# An antibody Fv against a DUF317 domain-containing protein

The target, a DUF317 domain-containing protein or one domain of it: MTVAPPGPGFSTSVEALRLREWLLGPGQATLVMDQFSADEFHLVVDDRADVHVNSKDGSFYLGWFPSGRPGTDGEGWKIAVTGTAKVRGYQMSFDTETPADVVAAAVARVLETSRRV

The starting antibody Fv: VH: EVQLVESGGGLVQPGGSLRLSCAASGFKIRPQSMNWVRQAPGKGLEWVGEILDIVDNSTTHYAESVKGRFTISRDDSKNSLYLQMNSLKTEDTAVYYCARLAPRYDYAPGYNLGFDPWGQGTTVTVSS VL: DIVMTQTPLSLSVTPGQPASISCKSSQSLLYSDGINLLNWVLQKPGQSPQRLIYEVSKRASGVPDRFSGSGSGTDFTLKISRVEAEDVGVYYCMQSLKPATFGQGTKLEIK

Folding the sequences together gives this model.
């Protein structure tokens, strides 16, 4: 819509007040799932078509619940990292409407922390 | 073959403390809901407490008779479950079992298929 | 807490005859997926408890087909079609919908 050779210098109060457009919709779960190599992770698809990913050493879990995890109010994703005897682990969740792109960014960051010395 | 083996039982005075261990083999304890159950001499089974699987944030719950005195934990690196028992009373005398709430799929949290396996039990005697 | 009530608490049976144990829960054991989370546990003399039946009617591995479970909601039954000497022990019903609770147990003896 914004057409203009006048370049960015032109602006109206209406255009200045345009709402931001956020990424919406669940997108493609492959953005998340493709991060897990079979060398390091087990993947299980259960009877509800929910997907469970565990690192082979048991220290990482990702769950994808396309229809929401049973017993929850629309939990679509779960990420969990196991603690040690001295330091607690952590977990986070995303609802079913969270874009897979956003979830994929979180997963990528978590996995990166396992590679640092 | 999946197995649970309890240890750490013994004789202790009232008011004392004891830590029980439950070592798992044949499965990973982290994604599983785990339980402690006890049986006083000549009595029935009494649930003591649980630690839920990781998708339920490993939340713990306890029977009212032990709440505030007993603490359940697990050490995923040792594939082991623990029961810390403090302020012990003579009525805590029992055989203590650990039990897994059996999952539908390995490596996946899921619906509960009853308690399987059960451990062999470890005896705790609280007397002066 | 979900209270589990078993009847009878003691049962003496002639070998080859049927036995039936009732279990009632104070609340429905039906979970949101349509499955009732009711279990039966057997403790043979001198042994640890063992899983007998789960999801009302599903037999654990190695459990003979003379054992059957039925029921729904709050009322459940364990039946043994022909009792054998190896069946002696204490039978517990157990719910796993909430933090587990057990019935009082039913002692089965051979007369």
């Amino acid at each position: 819509m914004t057409v203009a050779p006048p370049g960015p210098g032109f602006s109206t109060s209406v255009e200045a007040l345009r709402l931001r457009e956020w990424l919406l919709g669940p997108g493609q779960a492959t953005l998340v799932m493709d991060q897990f190599s079979a060398d390091e992770f087990h993947l299980v698809v259960d009877d509800r078509a929910d997907v469970h990913v565990n690192s082979k050493d048991g220290s990482f879990y990702l769950g994808w619940f396309p229809s929401g995890r049973p017993g929850t109010d629309g939990e679509g994703w779960k990420i969990a990292v196991t603690g040690t005897a001295k330091v607690r682990g952590y977990q986070m969740s995303f609802d079913t409407e969270t874009p897979a792109d956003v979830v994929a960014a979180a997963v990528a960051r978590v996995l990166e922390t396992s590679r640092r010395v | 073959e999946v197995q649970l083996v309890e240890s750490g039982g013994g004789l202790v005075q009232p008011g004392g403390s004891l830590r029980l261990s439950c070592a798992a083999s044949g499965f990973k304890i982290r994604p599983q809901s785990m339980n402690w159950v006890r049986q006083a001499p000549g009595k029935g089974l009494e649930w003591v407490g649980e630690i839920l699987d990781i998708v339920d944030n490993s939340t713990t719950h306890y029977a009212e008779s032990v709440k505030g005195r007993f603490t359940i934990s697990r050490d995923d690196s040792k594939n082991s479950l623990y029961l810390q028992m403090n302020s012990l009373k003579t009525e805590d005398t029992a055989v203590y079992y650990c039990a897994r709430l059996a999952p539908r799929y390995d490596y996946a949290p899921g619906y509960n298929l009853g308690f399987d396996p059960w451990g062999q039990g470890t005896t705790v005697t609280v007397s002066s | 807490d979900i209270v589990m009530t078993q009847t009878p608490l003691s049962l003496s049976v002639t070998p080859g005859q049927p036995a039936s144990i009732s279990c009632k829960s104070s609340q429905s054991l039906l979970y949101s997926d349509g499955i009732n989370l009711l279990n039966w546990v057997l403790q043979k003399p001198g042994q640890s408890p063992q899983r007998l039946i789960y999801e009302v009617s599903k037999r654990a591995s190695g459990v003979p087909d003379r054992f059957s479970g039925s029921g729904s909601g709050t009322d459940f039954t364990l039946k043994i079609s022909r009792v054998e000497a190896e069946d002696v022990g204490v039978y517990y019903c157990m719910q796993s919908l909430k933090p587990a609770t057990f019935g009082q147990g039913t002692k089965l003896e051979i007369k």

The site combines a surface of β-strands, including target Val44, Phe60, Tyr61, Lys78 and Ala80, with loops that carry Asp47, Arg48 and the stretch from Ser67 to Thr72. Antibody residues are marked heavy or light and numbered sequentially along each chain.

All structures and effects here are computed, not measured, and each outcome comes from comparing predicted interfaces. Each step makes one substitution in the baseline, the best design so far. At first that is the starting Fv, which has no reliably predicted position on the target.

## The heavy chain's third loop

Does leucine in place of heavy Tyr107, in CDR-H3, improve binding, or is it a liability? It is predicted to be a liability. Leucine is hydrophobic but lacks the ring and hydroxyl. With neither design reliably placed, we cannot tie the loss to a contact, and tyrosine stays.

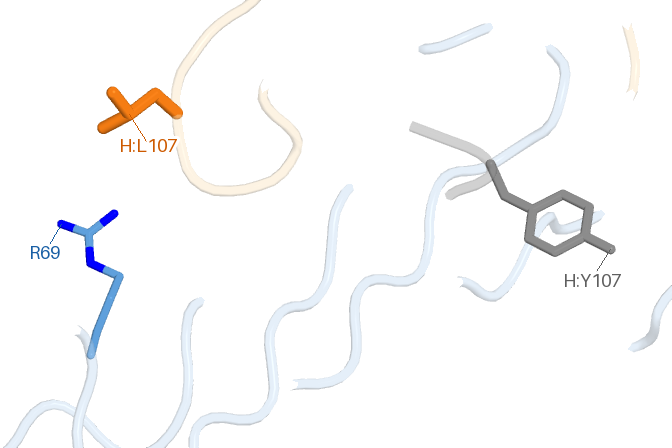
Leucine (orange) in place of heavy Tyr107 (gray), with target Arg69 (blue) and the old binder overlaid on the new pose. Throughout, dashed lines are the polar contacts of just the one model drawn; the description keeps to bonds found in a majority of the models.

Will aspartate in place of heavy Tyr107 let the antibody engage the target more strongly? No, less strongly, by prediction. A large aromatic side chain becomes a short, charged one, but the docking remains too uncertain to explain the result.

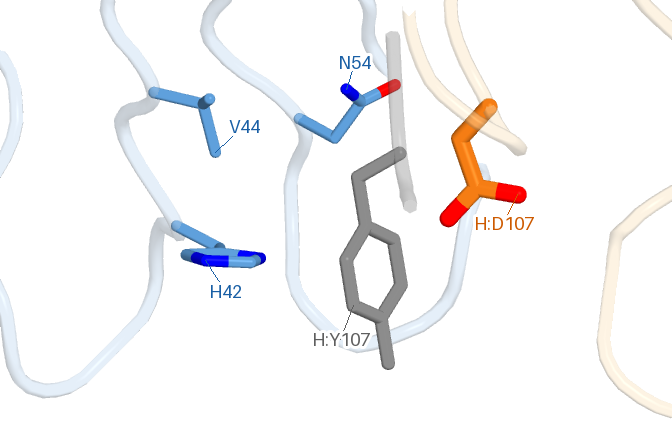
Aspartate in place of heavy Tyr107, with target His42, Val44 and Asn54.

Suppose we need a binder at least as good as the baseline. Does tyrosine in place of heavy Ala108 clear that bar? No, its computed binding falls short. The added bulk brings no settled pose, and we keep alanine.

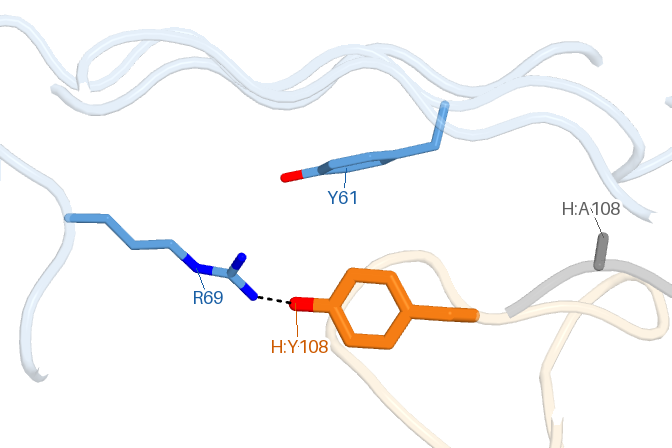
Tyrosine in place of heavy Ala108, with target Tyr61 and Arg69 and the old binder overlaid on the new pose.

Briefly, what does asparagine in place of heavy Tyr107 do to binding? It impairs it in the model, again without dependable contacts to say why. Hydrophobic, acidic and neutral polar replacements all trail tyrosine, which may mean that its ring is useful.

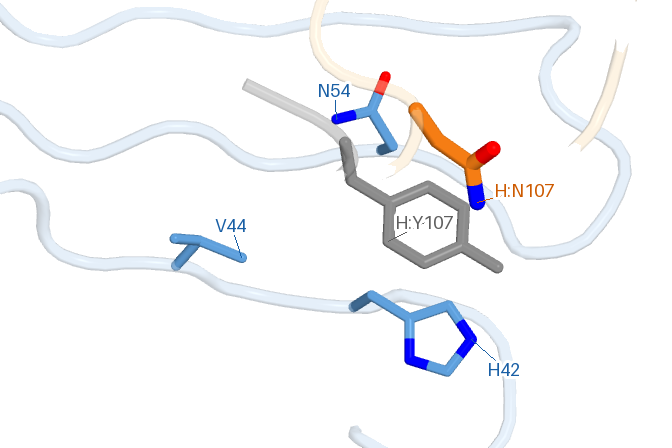
Asparagine in place of heavy Tyr107, with target His42, Val44 and Asn54.

Could glutamine in place of heavy Pro109 cost the antibody some of its grip? Yes, the predicted grip loosens. Proline restricts the backbone, so removing it might let the loop wander, although the uncertain poses cannot confirm this.

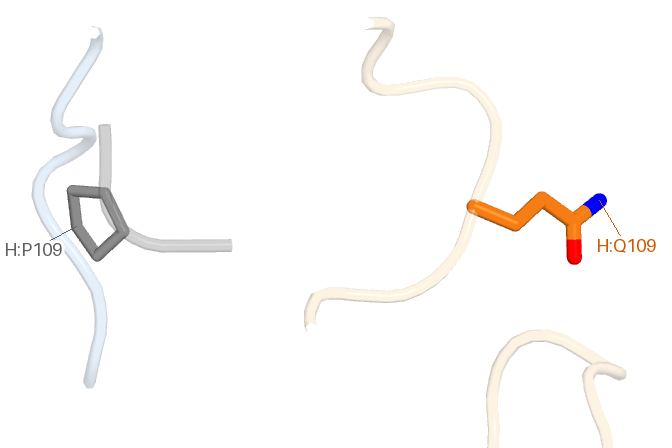
Glutamine in place of heavy Pro109, with the old binder overlaid on the new pose and no target residue near enough to draw.

Would glycine in place of heavy Tyr105 make a stronger or a weaker candidate? Weaker, the prediction suggests. Glycine removes the side chain and frees the backbone, but there is still no trustworthy interface to inspect. The starting Fv remains the baseline.

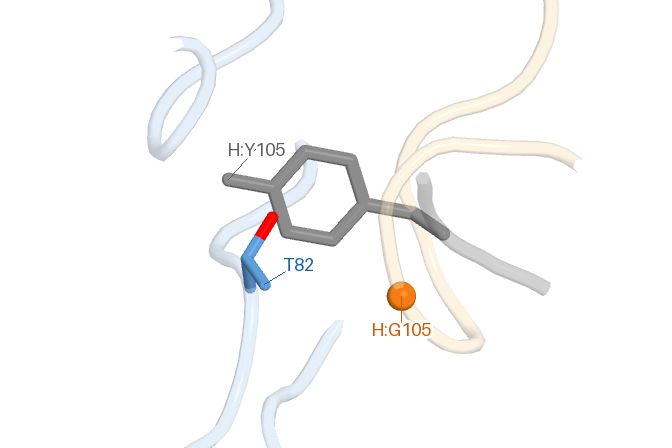
Glycine in place of heavy Tyr105, with target Thr82 and the old binder overlaid on the new pose.

## The heavy chain's second loop

Does tryptophan in place of heavy Ile54, in CDR-H2, improve binding, or is it a liability? It improves predicted binding greatly. With isoleucine the antibody has no dependable position; now the tryptophan lies against target Phe60, Tyr61, Ala80, Val81 and Thr82. Its broad indole ring plausibly covers this largely hydrophobic patch well enough to anchor the Fv. This variant becomes the baseline.

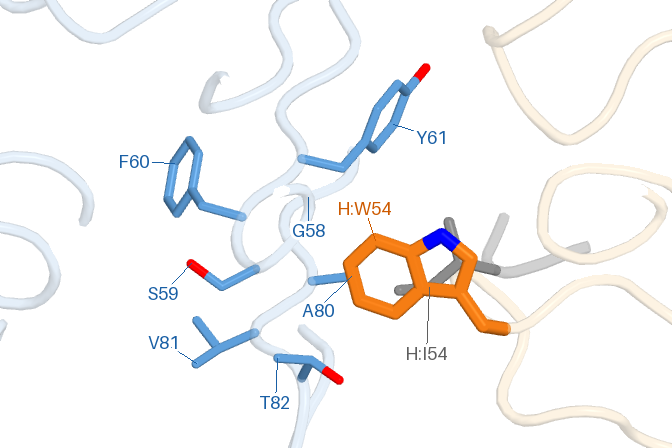
Tryptophan in place of heavy Ile54, with target residues including Phe60, Tyr61, Ala80, Val81 and Thr82.

## The light chain's first loop

Will asparagine in place of light Ile35, in CDR-L1, let the antibody engage more strongly? No, the modelled engagement is weaker. Isoleucine grazes target Arg48, whereas asparagine holds no lasting contact. Elsewhere, heavy Tyr107 gains contact with target Val44 and light Tyr31 a hydrogen bond to the backbone of target Pro70, yet these do not compensate. A nonpolar neighbour may better suit the arginine's carbon stem, and isoleucine stays.

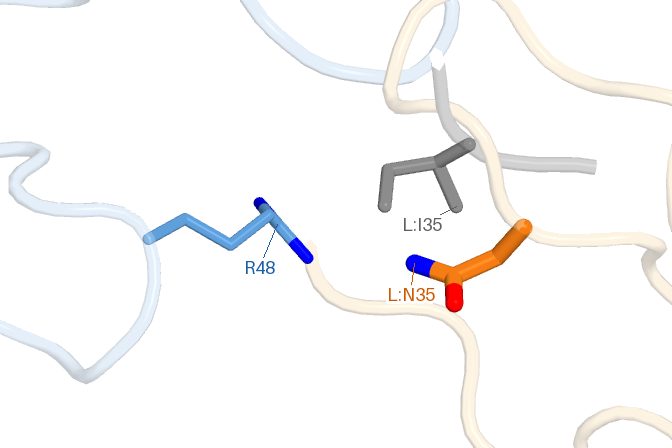
Asparagine in place of light Ile35, with target Arg48.

Is a variant with arginine in place of light Ser32 at least as good as the baseline? No, it is predicted to fall short. Serine hydrogen-bonds to the backbone of target Ser67, while arginine only leans against target Ser67 and Gly74. A small, well-placed hydroxyl seems worth more here than a longer reach, so serine remains.

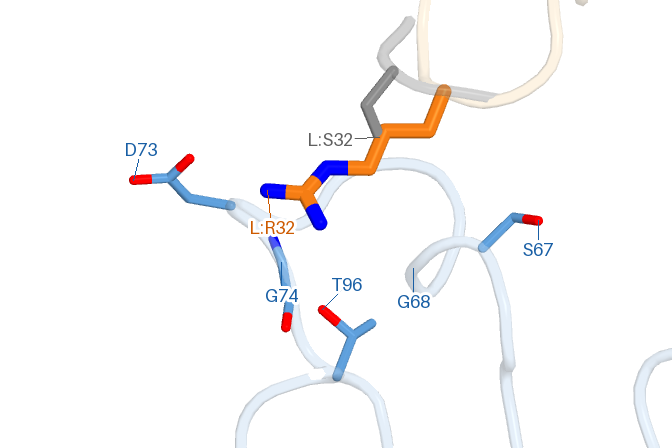
Arginine in place of light Ser32, with target Ser67, Gly68, Asp73, Gly74 and Thr96.

## Back to the heavy chain's third loop

In brief, how does methionine in place of heavy Tyr105 affect binding? It impairs the computed binding. Tyrosine rests on target Val44, methionine reaches both Val44 and Asp46, and heavy Tyr107 also meets that valine. However, heavy Asn57 leaves target Gln91 and heavy Arg104 loses its packing against target Asp47. Those losses may outweigh the local gains, and the baseline stands.

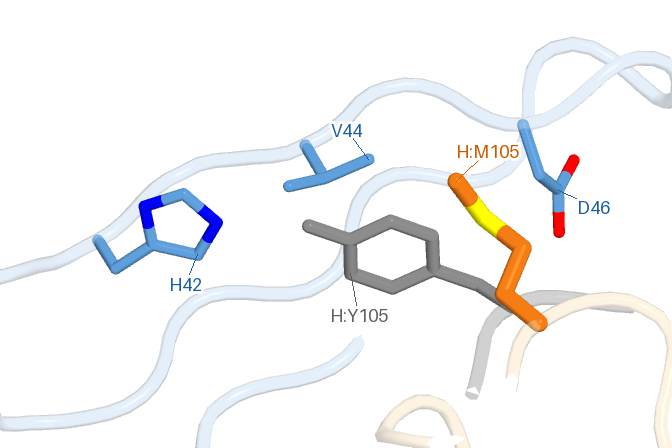
Methionine in place of heavy Tyr105, with target His42, Val44 and Asp46.

Could threonine in place of heavy Tyr105 cost some grip? No, the predicted grip tightens. Like methionine, threonine touches target Asp46 as well as Val44, but it does so without the losses elsewhere. Perhaps a compact, branched side chain fits while still restraining the loop, as glycine would not, though glycine was tried before the Fv had a settled pose. Threonine joins heavy Trp54 in the baseline.

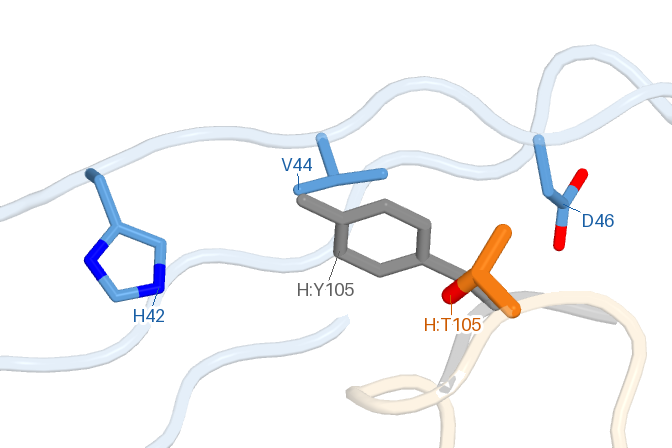
Threonine in place of heavy Tyr105, with target His42, Val44 and Asp46.

## Back to the light chain's first loop

Would tyrosine in place of light Leu37 make a stronger or a weaker candidate? Stronger, the prediction suggests. Leucine has no consistent partner on the target, while tyrosine meets target Pro70, and aromatic rings often pair well with proline.

The rest of the interface adjusts too. Heavy Tyr107 reaches target His42, light Leu97 reaches target Gly71, and light Tyr31 hydrogen-bonds to target Thr72. Meanwhile heavy Thr105 leaves target Asp46, and heavy Tyr111 leaves target Phe65. The benefit may therefore be partly indirect. We carry light Tyr37 forward.

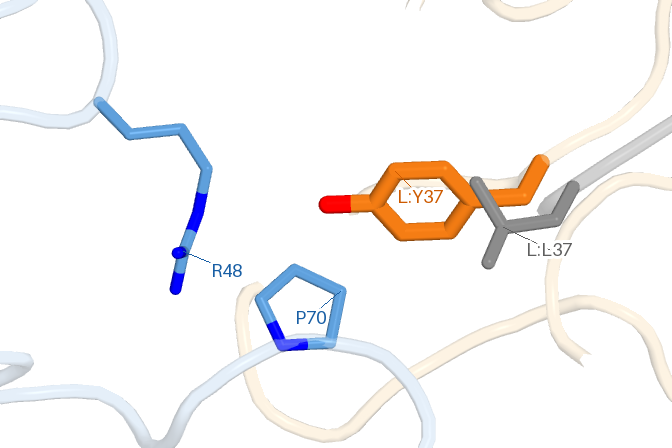
Tyrosine in place of light Leu37, with target Arg48 and Pro70.

## The heavy chain's first and second loops

Does glycine in place of heavy Arg30, in CDR-H1, improve binding, or is it a liability? In the model it is a liability. Arginine hydrogen-bonds to target Thr82 and the backbone of target Gly58, and glycine reaches neither. Heavy Asp53 gains a salt bridge with target Arg69, but heavy Asn57 loses contact with target Gln91, as does light Tyr31 with target Gly71. The arginine probably secures the edge of the tryptophan's patch, and it stays.

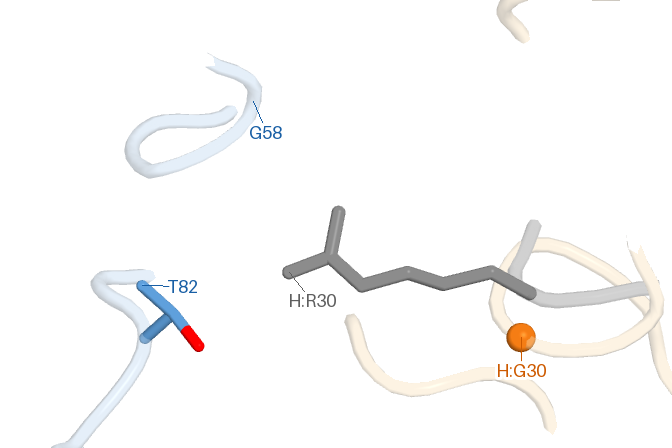
Glycine in place of heavy Arg30, with target Gly58 and Thr82.

Will glutamine in place of heavy Asp56, in CDR-H2, let the antibody engage more strongly? No, it is expected to engage far less strongly. Aspartate forms salt bridges with target Arg69 and Lys78, whereas neutral glutamine only brushes target Arg69 and Gln91. Light Tyr31 gains packing against target Thr72, but light Asp33 loses its packing against target Arg48, and light Leu97 and Lys98 lose their contacts with target Gly71. The negative charge appears to help seat the whole Fv, so we keep aspartate.

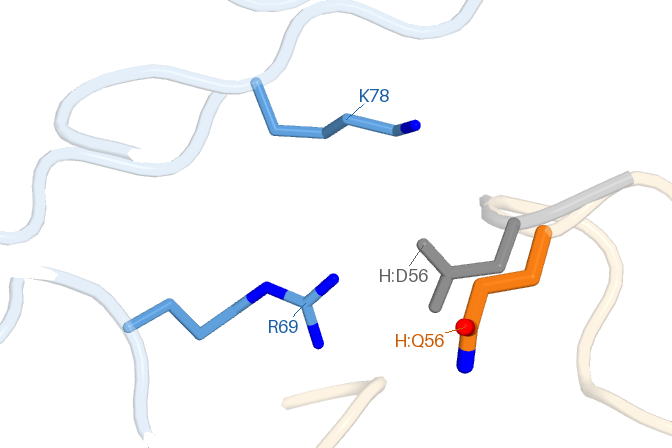
Glutamine in place of heavy Asp56, with target Arg69 and Lys78.

With the baseline as our bar, does phenylalanine in place of heavy Trp54 clear it? No, its predicted binding falls far short. Of the patch that tryptophan covers, phenylalanine retains only target Tyr61, and a regained contact between heavy Tyr111 and target Phe65 does not make up the difference. Together with the isoleucine result, this suggests that the position needs breadth as well as hydrophobicity.

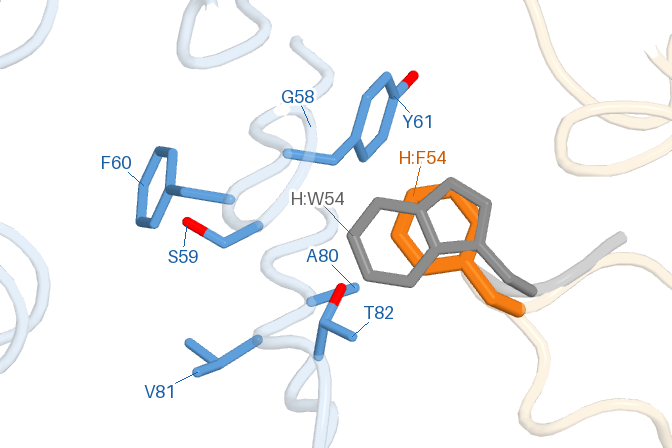
Phenylalanine in place of heavy Trp54, with target residues including Phe60, Tyr61, Ala80, Val81 and Thr82.

## The whole interface

The best design of the series carries heavy Trp54, heavy Thr105 and light Tyr37. Its interface is confidently predicted, and it ranks far above the start.

Its sequence: VH: EVQLVESGGGLVQPGGSLRLSCAASGFKIRPQSMNWVRQAPGKGLEWVGEILDWVDNSTTHYAESVKGRFTISRDDSKNSLYLQMNSLKTEDTAVYYCARLAPRTDYAPGYNLGFDPWGQGTTVTVSS VL: DIVMTQTPLSLSVTPGQPASISCKSSQSLLYSDGINYLNWVLQKPGQSPQRLIYEVSKRASGVPDRFSGSGSGTDFTLKISRVEAEDVGVYYCMQSLKPATFGQGTKLEIK

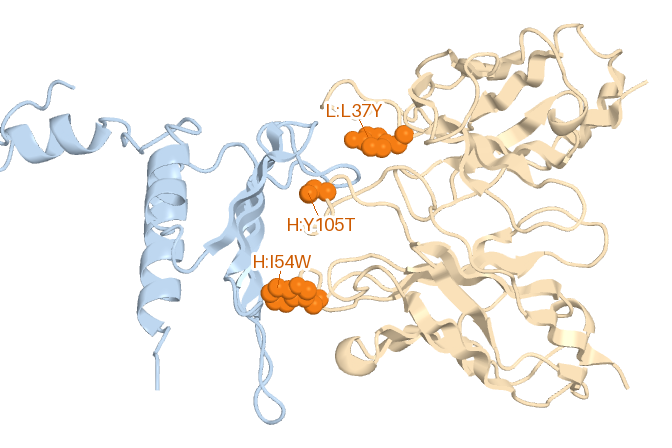
The final complex, with the target pale blue, the antibody pale orange and the side chains that differ from the start as orange spheres.

What, then, does this target want from a binder? Above all, the predictions favor tryptophan at heavy 54, spread over the hydrophobic strand patch, and aspartate at heavy 56, paired with target Arg69 and Lys78. Beside them, heavy 30 does better with the long, hydrogen-bonding side chain of arginine.

In CDR-H3 they favor compact threonine at heavy 105, against target Val44. Heavy Tyr107, Ala108 and Pro109 also touch the strands in the final model, though their alternatives were compared only before the pose settled. On the light chain they favor small, polar Ser32, nonpolar Ile35 and aromatic Tyr37. Light Tyr31 lines the target loop from Gly68 to Thr72, and salt bridges join heavy Arg104 to target Asp47 and light Asp33 to target Arg48, but no step tests those residues.

The predictions argue most strongly against a smaller side chain at heavy 54 or a loss of charge at heavy 56. They also disfavor glycine at heavy 30, glycine or methionine at heavy 105, a bulky arginine at light 32 and a polar asparagine at light 35.